# Tuning a minibinder against a Nesterenkonia 2'-5' RNA ligase family protein

Target sequence: MRMFASLVPPRPALDDLETALAELPSAEEEVPALRWVPAHQRHITLAFHGEVPDQEAERIRAELAALAAATPSPILRLAGAGVFSDRVLWAGVQTRGPWCASSPGPAGTTLDPLVELMIACRDVVSEDRLRSRPGAEVPGPDDSAASAAPAAPVPAEGSSGSDSPAEDPVPHLTLARSPRRGVGIEQIRRRAEELADYAGPEWRAGELLLMRSQLGAGPRGTAHHTVVAELPLAG

Starting binder, 74 residues: DIAREFDLELPGEGGYEIQITISEYSDGSIEVEADIFTLSGGHIQIRYNDAEEWESDPDVREAVAAFRAYLAAQ

Predicted starting complex, target first:
């Protein structure tokens, strides 16, 4: 079964965002090419687990349950916006915590607690299953079906002892997608700029959701997501 | 002349989201494009030159099967 781990903002946070989207100056512009995520499907993905053999699904659930029970419930808000690759428009997610730019902690310990949770959720999956797919890692030179983007730059943070470069995940909630490269670029960028000062209500994330994605069971044959497990975070 | 366009998002193997776009042309031929997105904002675009190439990808095979099942139910 295809699985992913997520947080779902409560209705008041989703409604505040929906109101803000409807009030944007650009909201009066038709952008028929953009595919908007319906409000009831908006979520914060923690990790993609992919196609999981049935015998591994219970192990993944149990490990996520243990991780959640050891993780203090974060206080979150939706805030700001960004764009991935001129294709994905998203709302930012901020964690309430000590904010002090002048008081650095021990070296390498200042990650956003939500980013740490995302990394921990990712690490539940076997490293063998995190290996690249055919065509994604080795684009063909001339007649390839794959067109690789340049490798993401390694973060410039000074660390010794790391065996491979890793990029920290970016907490986000997807709002809309462009169906193809080059479509809707200005509309996505403009909306991200208009949302730059957006800040929604705070909420406490009390549980993480382990989700099953079933292709073909949704509207127009798209994916349908069902909750496999509700995993309480620590109070 | 694209007669139908169908796009899907699903959790992919290796910890990615994969967006699959299927274009059916007026002559009944199918083109498939995949876009892989990471949670760090990384993006890789894959174009498949023929059915033998996209049939080698389990996620794309499943997406094409779902597309065909949806069309058959219309």
């Amino acid at each position: 079964m295809r699985m992913f781990a997520s947080l779902v903002p409560p209705r008041p946070a989703l409604d505040d965002l929906e109101t803000a989207l409807a009030e944007l100056p650009s909201a009066e512009e038709e952008v028929p090419a953009l595919r908007w995520v319906p409000a009831h499907q908006r979520h914060i993905t923690l990790a993609f687990h992919g196609e999981v053999p049935d015998q591994e699904a219970e192990r993944i659930r149990a490990e996520l349950a243990a991780l959640a029970a050891a993780t203090p419930s974060p206080i979150l808000r939706l805030a700001g916006a960004g764009v991935f690759s001129d294709r994905v428009l998203w709302a930012g997610v901020q964690t309430r915590g000590p904010w002090c730019a002048s008081s650095p902690g021990p070296a390498g310990t200042t990650l956003d607690p939500l980013v740490e949770l995302m990394i921990a959720c990712r690490d539940v999956v076997s490293e063998d299953r995190l290996r690249s797919r055919p065509g994604a890692e080795v684009p063909g030179p001339d007649d390839s079906a794959a067109s690789a983007a340049p490798a993401a730059p390694v973060p410039a943070e000074g660390s010794s002892g790391s065996d491979s470069p890793a990029e920290d995940p970016v907490p986000h909630l997807t709002l809309a997608r462009s169906p193809r490269r080059g479509v809707g670029i200005e509309q996505i960028r403009r909306r991200a700029e208009e949302l730059a000062d957006y800040a929604g209500p705070e909420w406490r994330a009390g549980e993480l959701l382990l989700m099953r994605s079933q292709l073909g069971a949704g509207p127009r044959g798209t994916a349908h997501h069902t909750v496999v497990a509700e995993l309480p975070l620590a109070g | 002349d694209i007669a139908r366009e169908f796009d899907l998002e699903l959790p992919g193997e290796g910890g990615y989201e994969i967006q699959i776009t299927i274009s059916e042309y007026s002559d009944g031929s199918i083109e498939v494009e995949a876009d892989i997105f990471t949670l760090s904002g990384g993006h890789i675009q894959i174009r498949y030159n023929d059915a033998e190439e996209w049939e080698s990808d389990p996620d794309v095979r499943e997406a094409v099967a779902a597309f065909r099942a949806y069309l058959a139910a219309q």

The site is rich in arginine: target Arg2, Arg35, Arg87, Arg133 and Arg177 all meet binder carboxylates. Among them lie hydrophobic patches around target Phe48 and Leu215. The binder engages this surface with four strands, their loops and its second helix. All structures are models, and computation, not measurement, decides whether a mutation strengthens, weakens or maintains binding.

## The first strand and its surroundings

Round 1 makes E13S, in a loop where the glutamate grazes target Gly50, Glu51 and Arg129. Predicted affinity increases sharply, and this becomes the baseline. Ser13 touches the same residues lightly, along with target Arg2 and His49. The likely benefit is removing a long, acidic side chain from beside target Glu51.

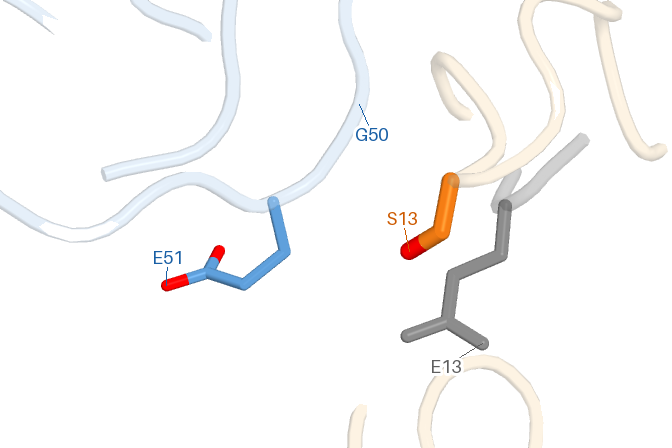
E13S near target Gly50 and Glu51, with the old side chain gray, the new one orange and target residues blue. In every panel, a dashed line is a polar contact in that particular model; the text goes by what most predictions agree on, which may be fewer bonds.

Round 2 tries E9W/I46Y. Binder Glu9 forms salt bridges with target Arg35 and Arg177, while Ile46 rests on target Ala136. The prediction is essentially unchanged, so the baseline stays. Trp9 lies against target Val88 and Arg177; Tyr46 keeps the Ala136 contact and adds a backbone hydrogen bond to target Arg181. These contacts may offset the lost salt bridges.

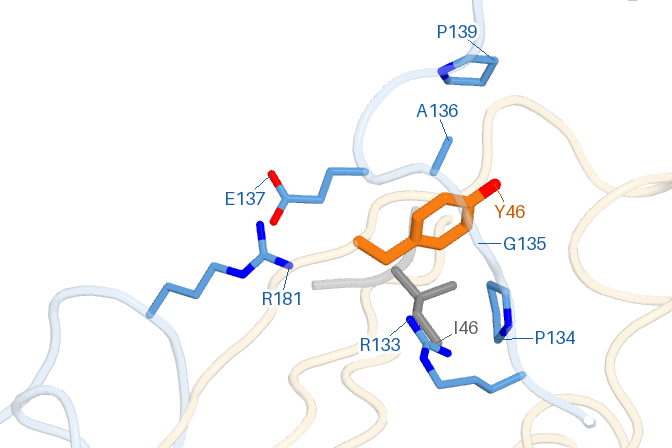
I46Y beside target residues 133–137, Pro139 and Arg181.

Round 3 brings L10M/A34V. Binder Leu10 sits against target Arg2 and Leu215, and the Ala34 backbone hydrogen-bonds to target Arg180. The pair is computed to be unfavorable. Met10 only brushes its neighbors and Val34 has no consistent target contact, so either loss could be responsible.

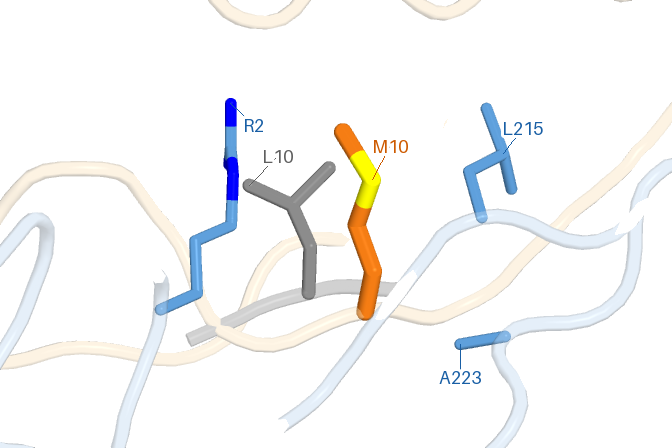
L10M with target Arg2, Leu215 and Ala223.

Round 4 tests R47L/Y70E. Binder Arg47 has no regular partner, whereas Tyr70, on the second helix, leans on target Arg220 and Gly221. The design comes out far behind in the prediction. The pose shifts, with Glu70 meeting target Pro219 and Leu47 just reaching target Arg181. Losing the aromatic packing is a plausible cause, though neither mutation is tested alone.

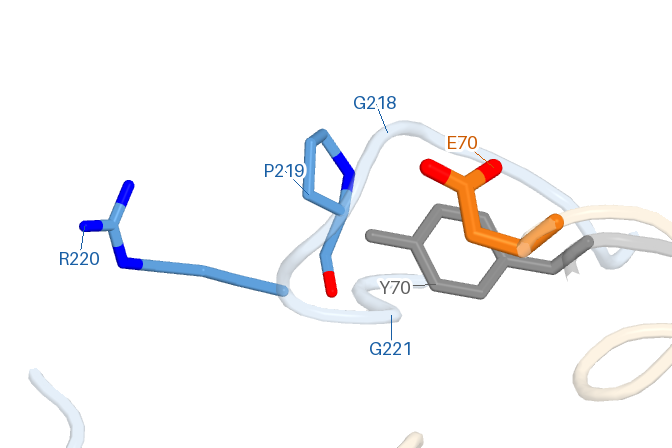
Y70E beside the target loop from Gly218 to Gly221.

Round 5 combines L10V/G12A. Binder Leu10 contacts target Arg2 and Leu215, and Gly12 skims target Arg2, His49 and Gly50. Predicted affinity increases, and both mutations join E13S in the baseline. Val10 keeps the leucine's partners, while Ala12 adds light contact with target Phe48 and Arg133. Valine suits a strand and alanine is less flexible than glycine, so the pair may steady this segment.

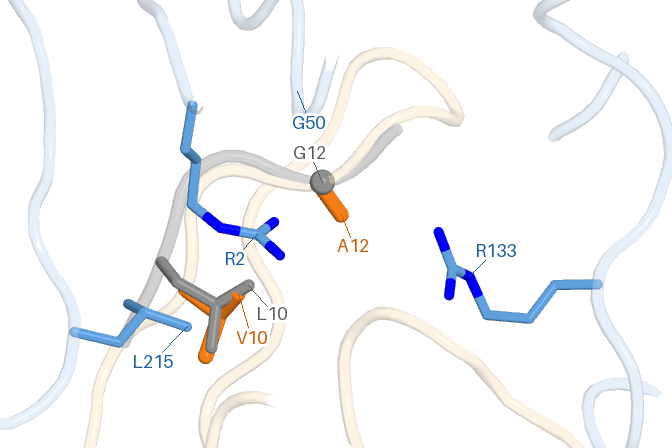
G12A and L10V with target Arg2, Gly50, Arg133 and Leu215.

## The first turn and the neighboring strands

Round 6 introduces G14D/G42K. Binder Gly14 lies loosely against target Arg129, Leu130 and Arg133; Gly42 has no lasting contact. The combination comes out behind in the prediction. Lys42 pairs with target Glu167, but Asp14 merely grazes target Phe48 and Leu130. The baseline's hydrogen bond from binder Ser13 to the target Glu51 backbone also disappears, suggesting a disturbed turn.

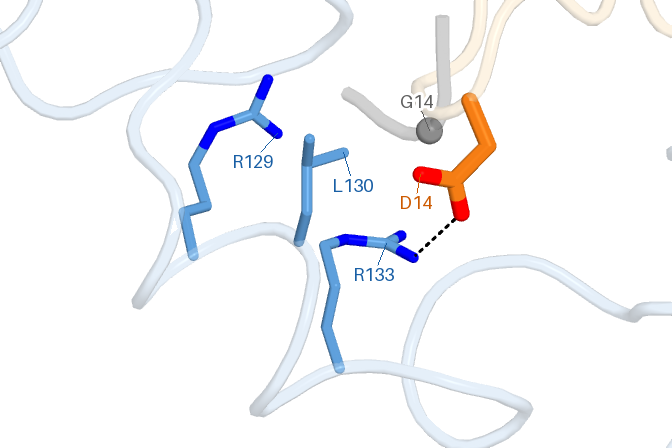
G14D near target Arg129, Leu130 and Arg133.

Round 7 makes G15N, where the glycine lightly touches target Phe48 and Leu130. Predicted affinity holds level, and the baseline stands. Asn15 hydrogen-bonds to the target Phe48 backbone and contacts target Arg122. Binder Ser13 loses its hydrogen bond and Ile46 its packing, so gains and losses may cancel.

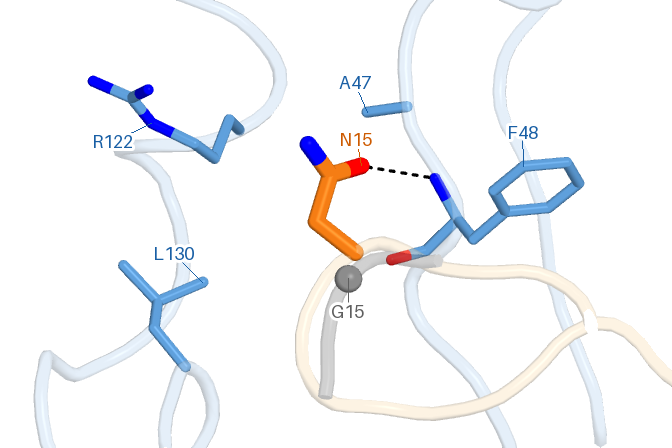
G15N among target Ala47, Phe48, Arg122 and Leu130.

Round 8 pairs G15S/Q19E, changing the same glycine and a glutamine at the fringe of target Arg35, Arg87 and Arg177. Predicted affinity decreases. Ser15 meets target Arg122, and Glu19 forms salt bridges with target Arg35 and Arg87, while binder Ser13 again loses its hydrogen bond. These contacts do not clearly explain the decline.

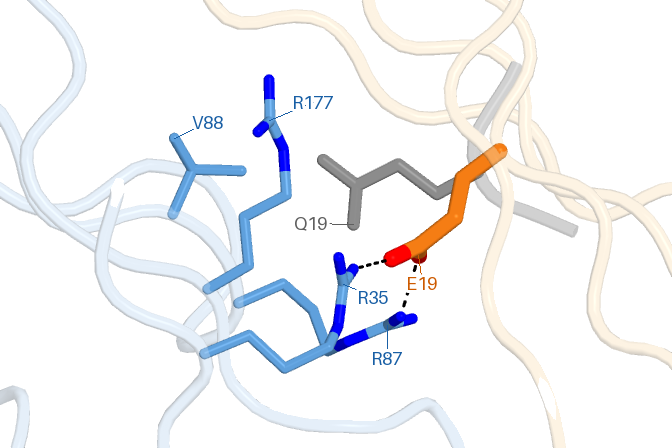
Q19E with target Arg35, Arg87, Val88 and Arg177.

Round 9 tries I46V, shortening a side chain that rests on target Gly135 and Ala136. The computed effect is neutral, and the isoleucine stays. Val46 makes no persistent target contact, which suggests that this packing contributes little.

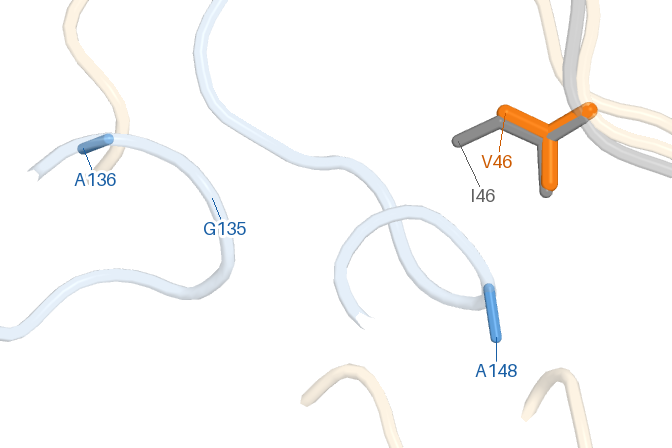
I46V near target Gly135, Ala136 and Ala148.

Round 10 takes G14D alone, replacing the glycine beside target Arg129, Leu130 and Arg133. It is computed to be unfavorable. Asp14 gains a salt bridge with target Arg133, but binder Ser13 loses its hydrogen bond and Glu9 its bridge to target Arg177. The turn may need glycine's backbone freedom, and this mutation could by itself account for round 6.

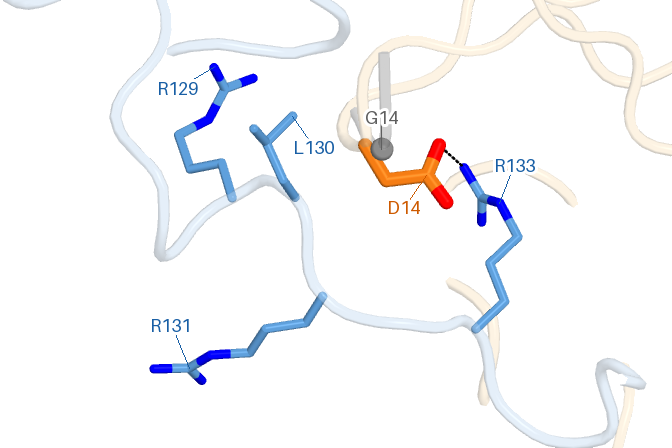
G14D beside target Arg129, Leu130, Arg131 and Arg133.

## The arginine patches and the second turn

Round 11 reverses a charge with E9R, at the glutamate that bridges target Arg35 and Arg177. Predicted affinity decreases. Arg9 lies against target Arg177, positive beside positive, and the pose shifts. Since tryptophan is tolerated here in round 2, repulsion is a likelier explanation than the missing salt bridges alone.

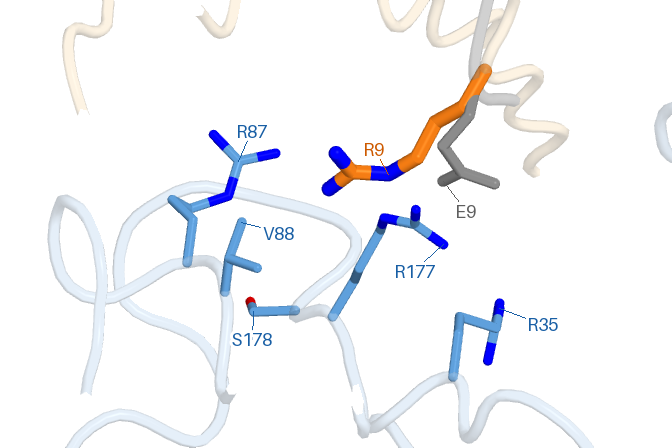
E9R with target Arg35, Arg87, Val88, Arg177 and Ser178.

Round 12 makes G41E at the start of the fourth strand, where the glycine skirts target Phe84 and Ser85. The mutation is computed to be strongly unfavorable. The binder repositions, leaving Glu41 in faint contact with target Pro153, Glu167, Asp168 and Val170. There may be little room for a side chain, and the acidic neighbors would also repel a carboxylate.

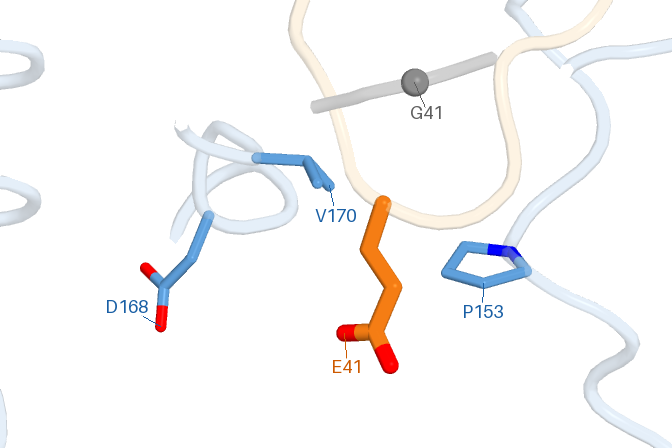
G41E near target Pro153, Asp168 and Val170, with the old binder superimposed on the new pose.

Round 13 tests D59R on the second helix, where the aspartate forms salt bridges with target Arg2 and Arg133. Predicted affinity decreases steeply. In the shifted pose, Arg59 only brushes target Ala152, and binder Tyr16 loses its hold on target Arg133. The reversal probably turns attraction into repulsion and unsettles the surrounding contacts.

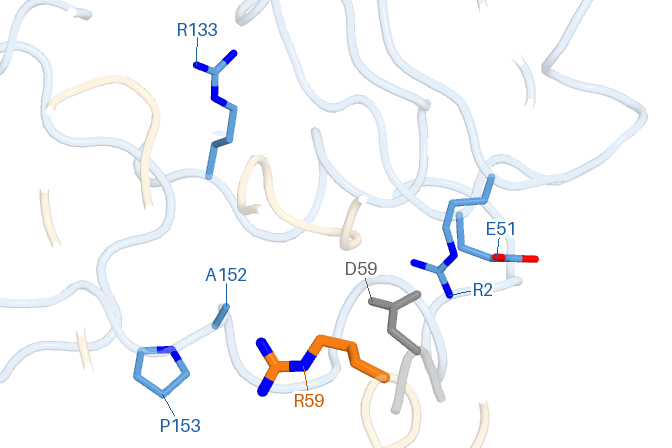
D59R with target Arg2, Glu51, Arg133, Ala152 and Pro153.

## Around target Arg35, Arg180 and Phe48

Round 14 combines D7N/Q45E. Binder Asp7 pairs with target Arg35 and rests on target Pro179, while Gln45 grazes target Arg180. The design comes out level in the prediction and is not carried forward. Asn7 trades the salt bridge for hydrogen bonds to target Arg35 and the Pro179 backbone. Glu45 pairs with target Arg181, perhaps too exposed a bridge to add much.

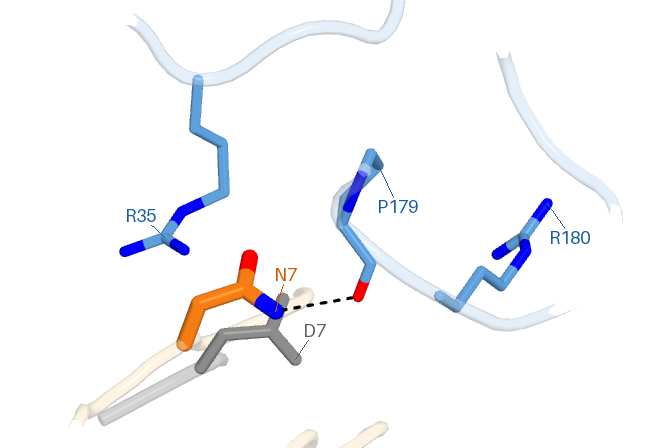
D7N with target Arg35, Pro179 and Arg180.

Round 15 tries Y16K/Q45E. Binder Tyr16 packs against and hydrogen-bonds to target Arg133, and Gln45 just reaches target Arg180. Predicted affinity is about the same, leaving the baseline in place. The pose shifts, Lys16 skims target Phe48, and Glu45 again pairs with target Arg181. Either the tyrosine is dispensable or the new contacts mask its loss.

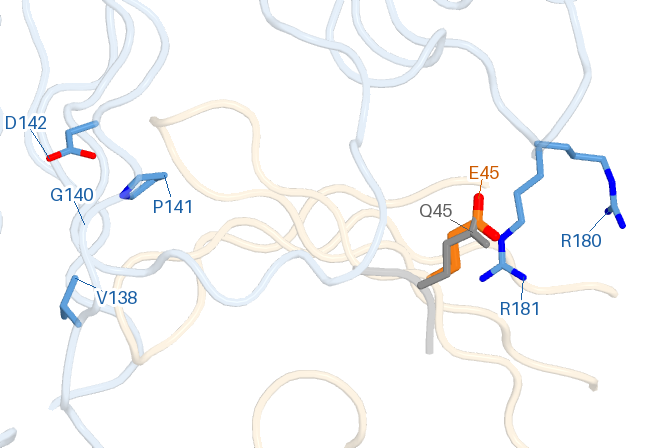
Q45E near target Val138, Gly140, Pro141, Asp142, Arg180 and Arg181.

Round 16 isolates D7N, at the aspartate contacting target Arg35 and Pro179. The mutation is computed to be neutral and is set aside. Asn7 keeps both partners through packing and hydrogen bonds involving backbone atoms, so the charge appears optional here.

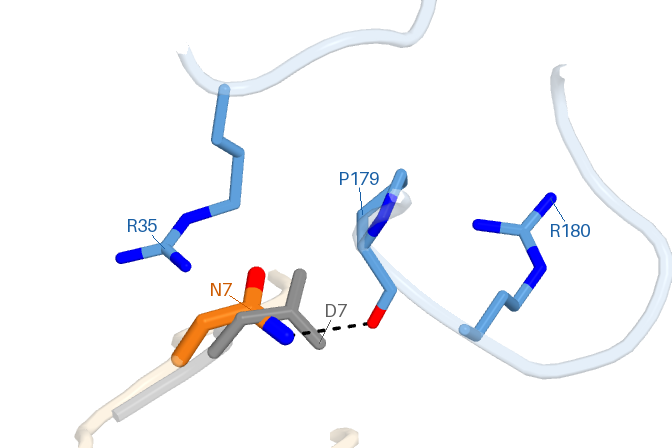
D7N beside target Arg35, Pro179 and Arg180.

Round 17 makes L39F. This loop leucine nestles against target Thr45, Phe48 and Met118, with a backbone hydrogen bond to target Val170. The design comes out well behind in the prediction. Phe39 keeps that bond and reaches target Leu46, Ala47 and Pro169, but no longer packs against Met118. Binder Asp7, Ser13 and Tyr16 also lose contacts, suggesting that the larger, rigid ring disturbs how the binder seats.

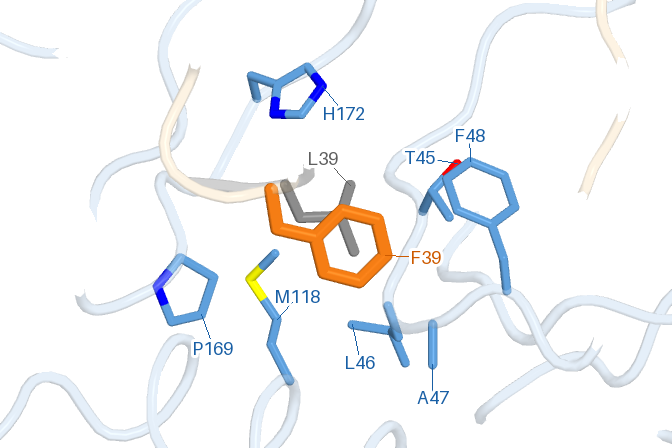
L39F among target Thr45, Leu46, Ala47, Phe48, Met118, Pro169 and His172.

Round 18 tests D7N/E9D. Both original residues pair with target Arg35, and binder Glu9 also bridges to target Arg177. Predicted affinity is maintained, and the baseline remains. Asn7 hydrogen-bonds to the target Pro179 backbone, and Asp9 preserves the glutamate's salt bridges, so the shorter acid apparently reaches far enough.

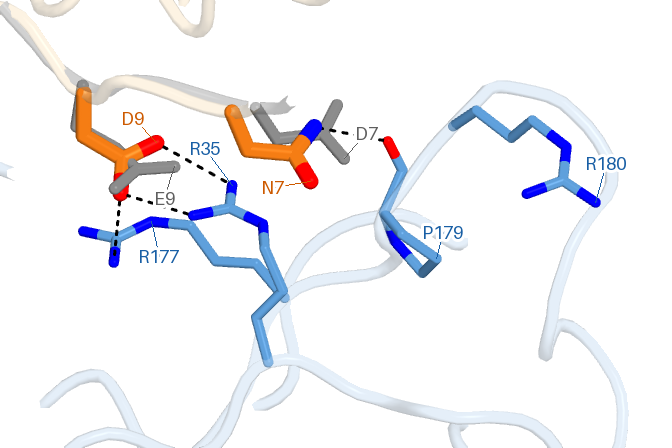
E9D and D7N with target Arg35, Arg177, Pro179 and Arg180.

## The complex as a whole

The best design carries L10V/G12A/E13S. It comes out far ahead of the starting binder in the prediction, with a confidently modelled interface.

Final sequence: DIAREFDLEVPASGGYEIQITISEYSDGSIEVEADIFTLSGGHIQIRYNDAEEWESDPDVREAVAAFRAYLAAQ

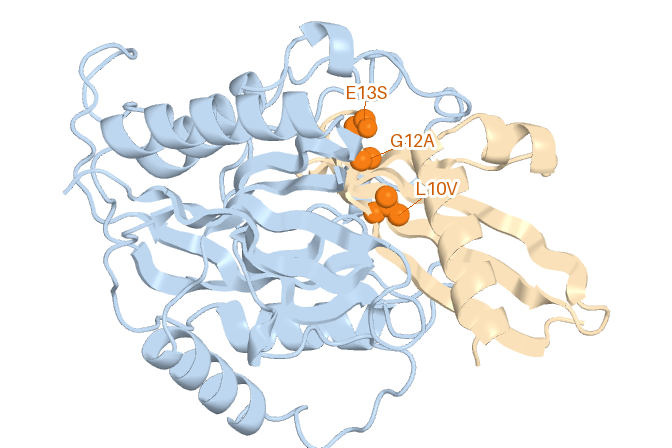
The final complex, with the target pale blue, the binder pale orange and the side chains that differ from the start as orange spheres.

The predictions favor compact residues where the binder's first strand turns: Val10 and Ala12 as a pair, serine rather than glutamate at 13 beside target Glu51, and glycine rather than aspartate at 14. At the second turn, they favor Leu39 against target Thr45, Phe48 and Met118, with glycine at 41. Phenylalanine at 39 and glutamate at 41 both carry large computed penalties.

The target's arginines are best met by Asp59, facing Arg2 and Arg133, and by glutamate or aspartate at binder position 9, although tryptophan is tolerated there alongside I46Y. Arginine is disfavored at both positions. Binder Pro11, Glu17, Phe37 and Glu62 also support the modelled interface but go untested, and Tyr70 is worth keeping on the evidence of one double mutation.

Binder positions 7, 45 and 46 accept the substitutions tried. Extra salt bridges from positions 14, 19, 42 or 45 bring no predicted gain in these designs, so the models favor preserving the existing charge pairs and the fit of the turns over adding more charge.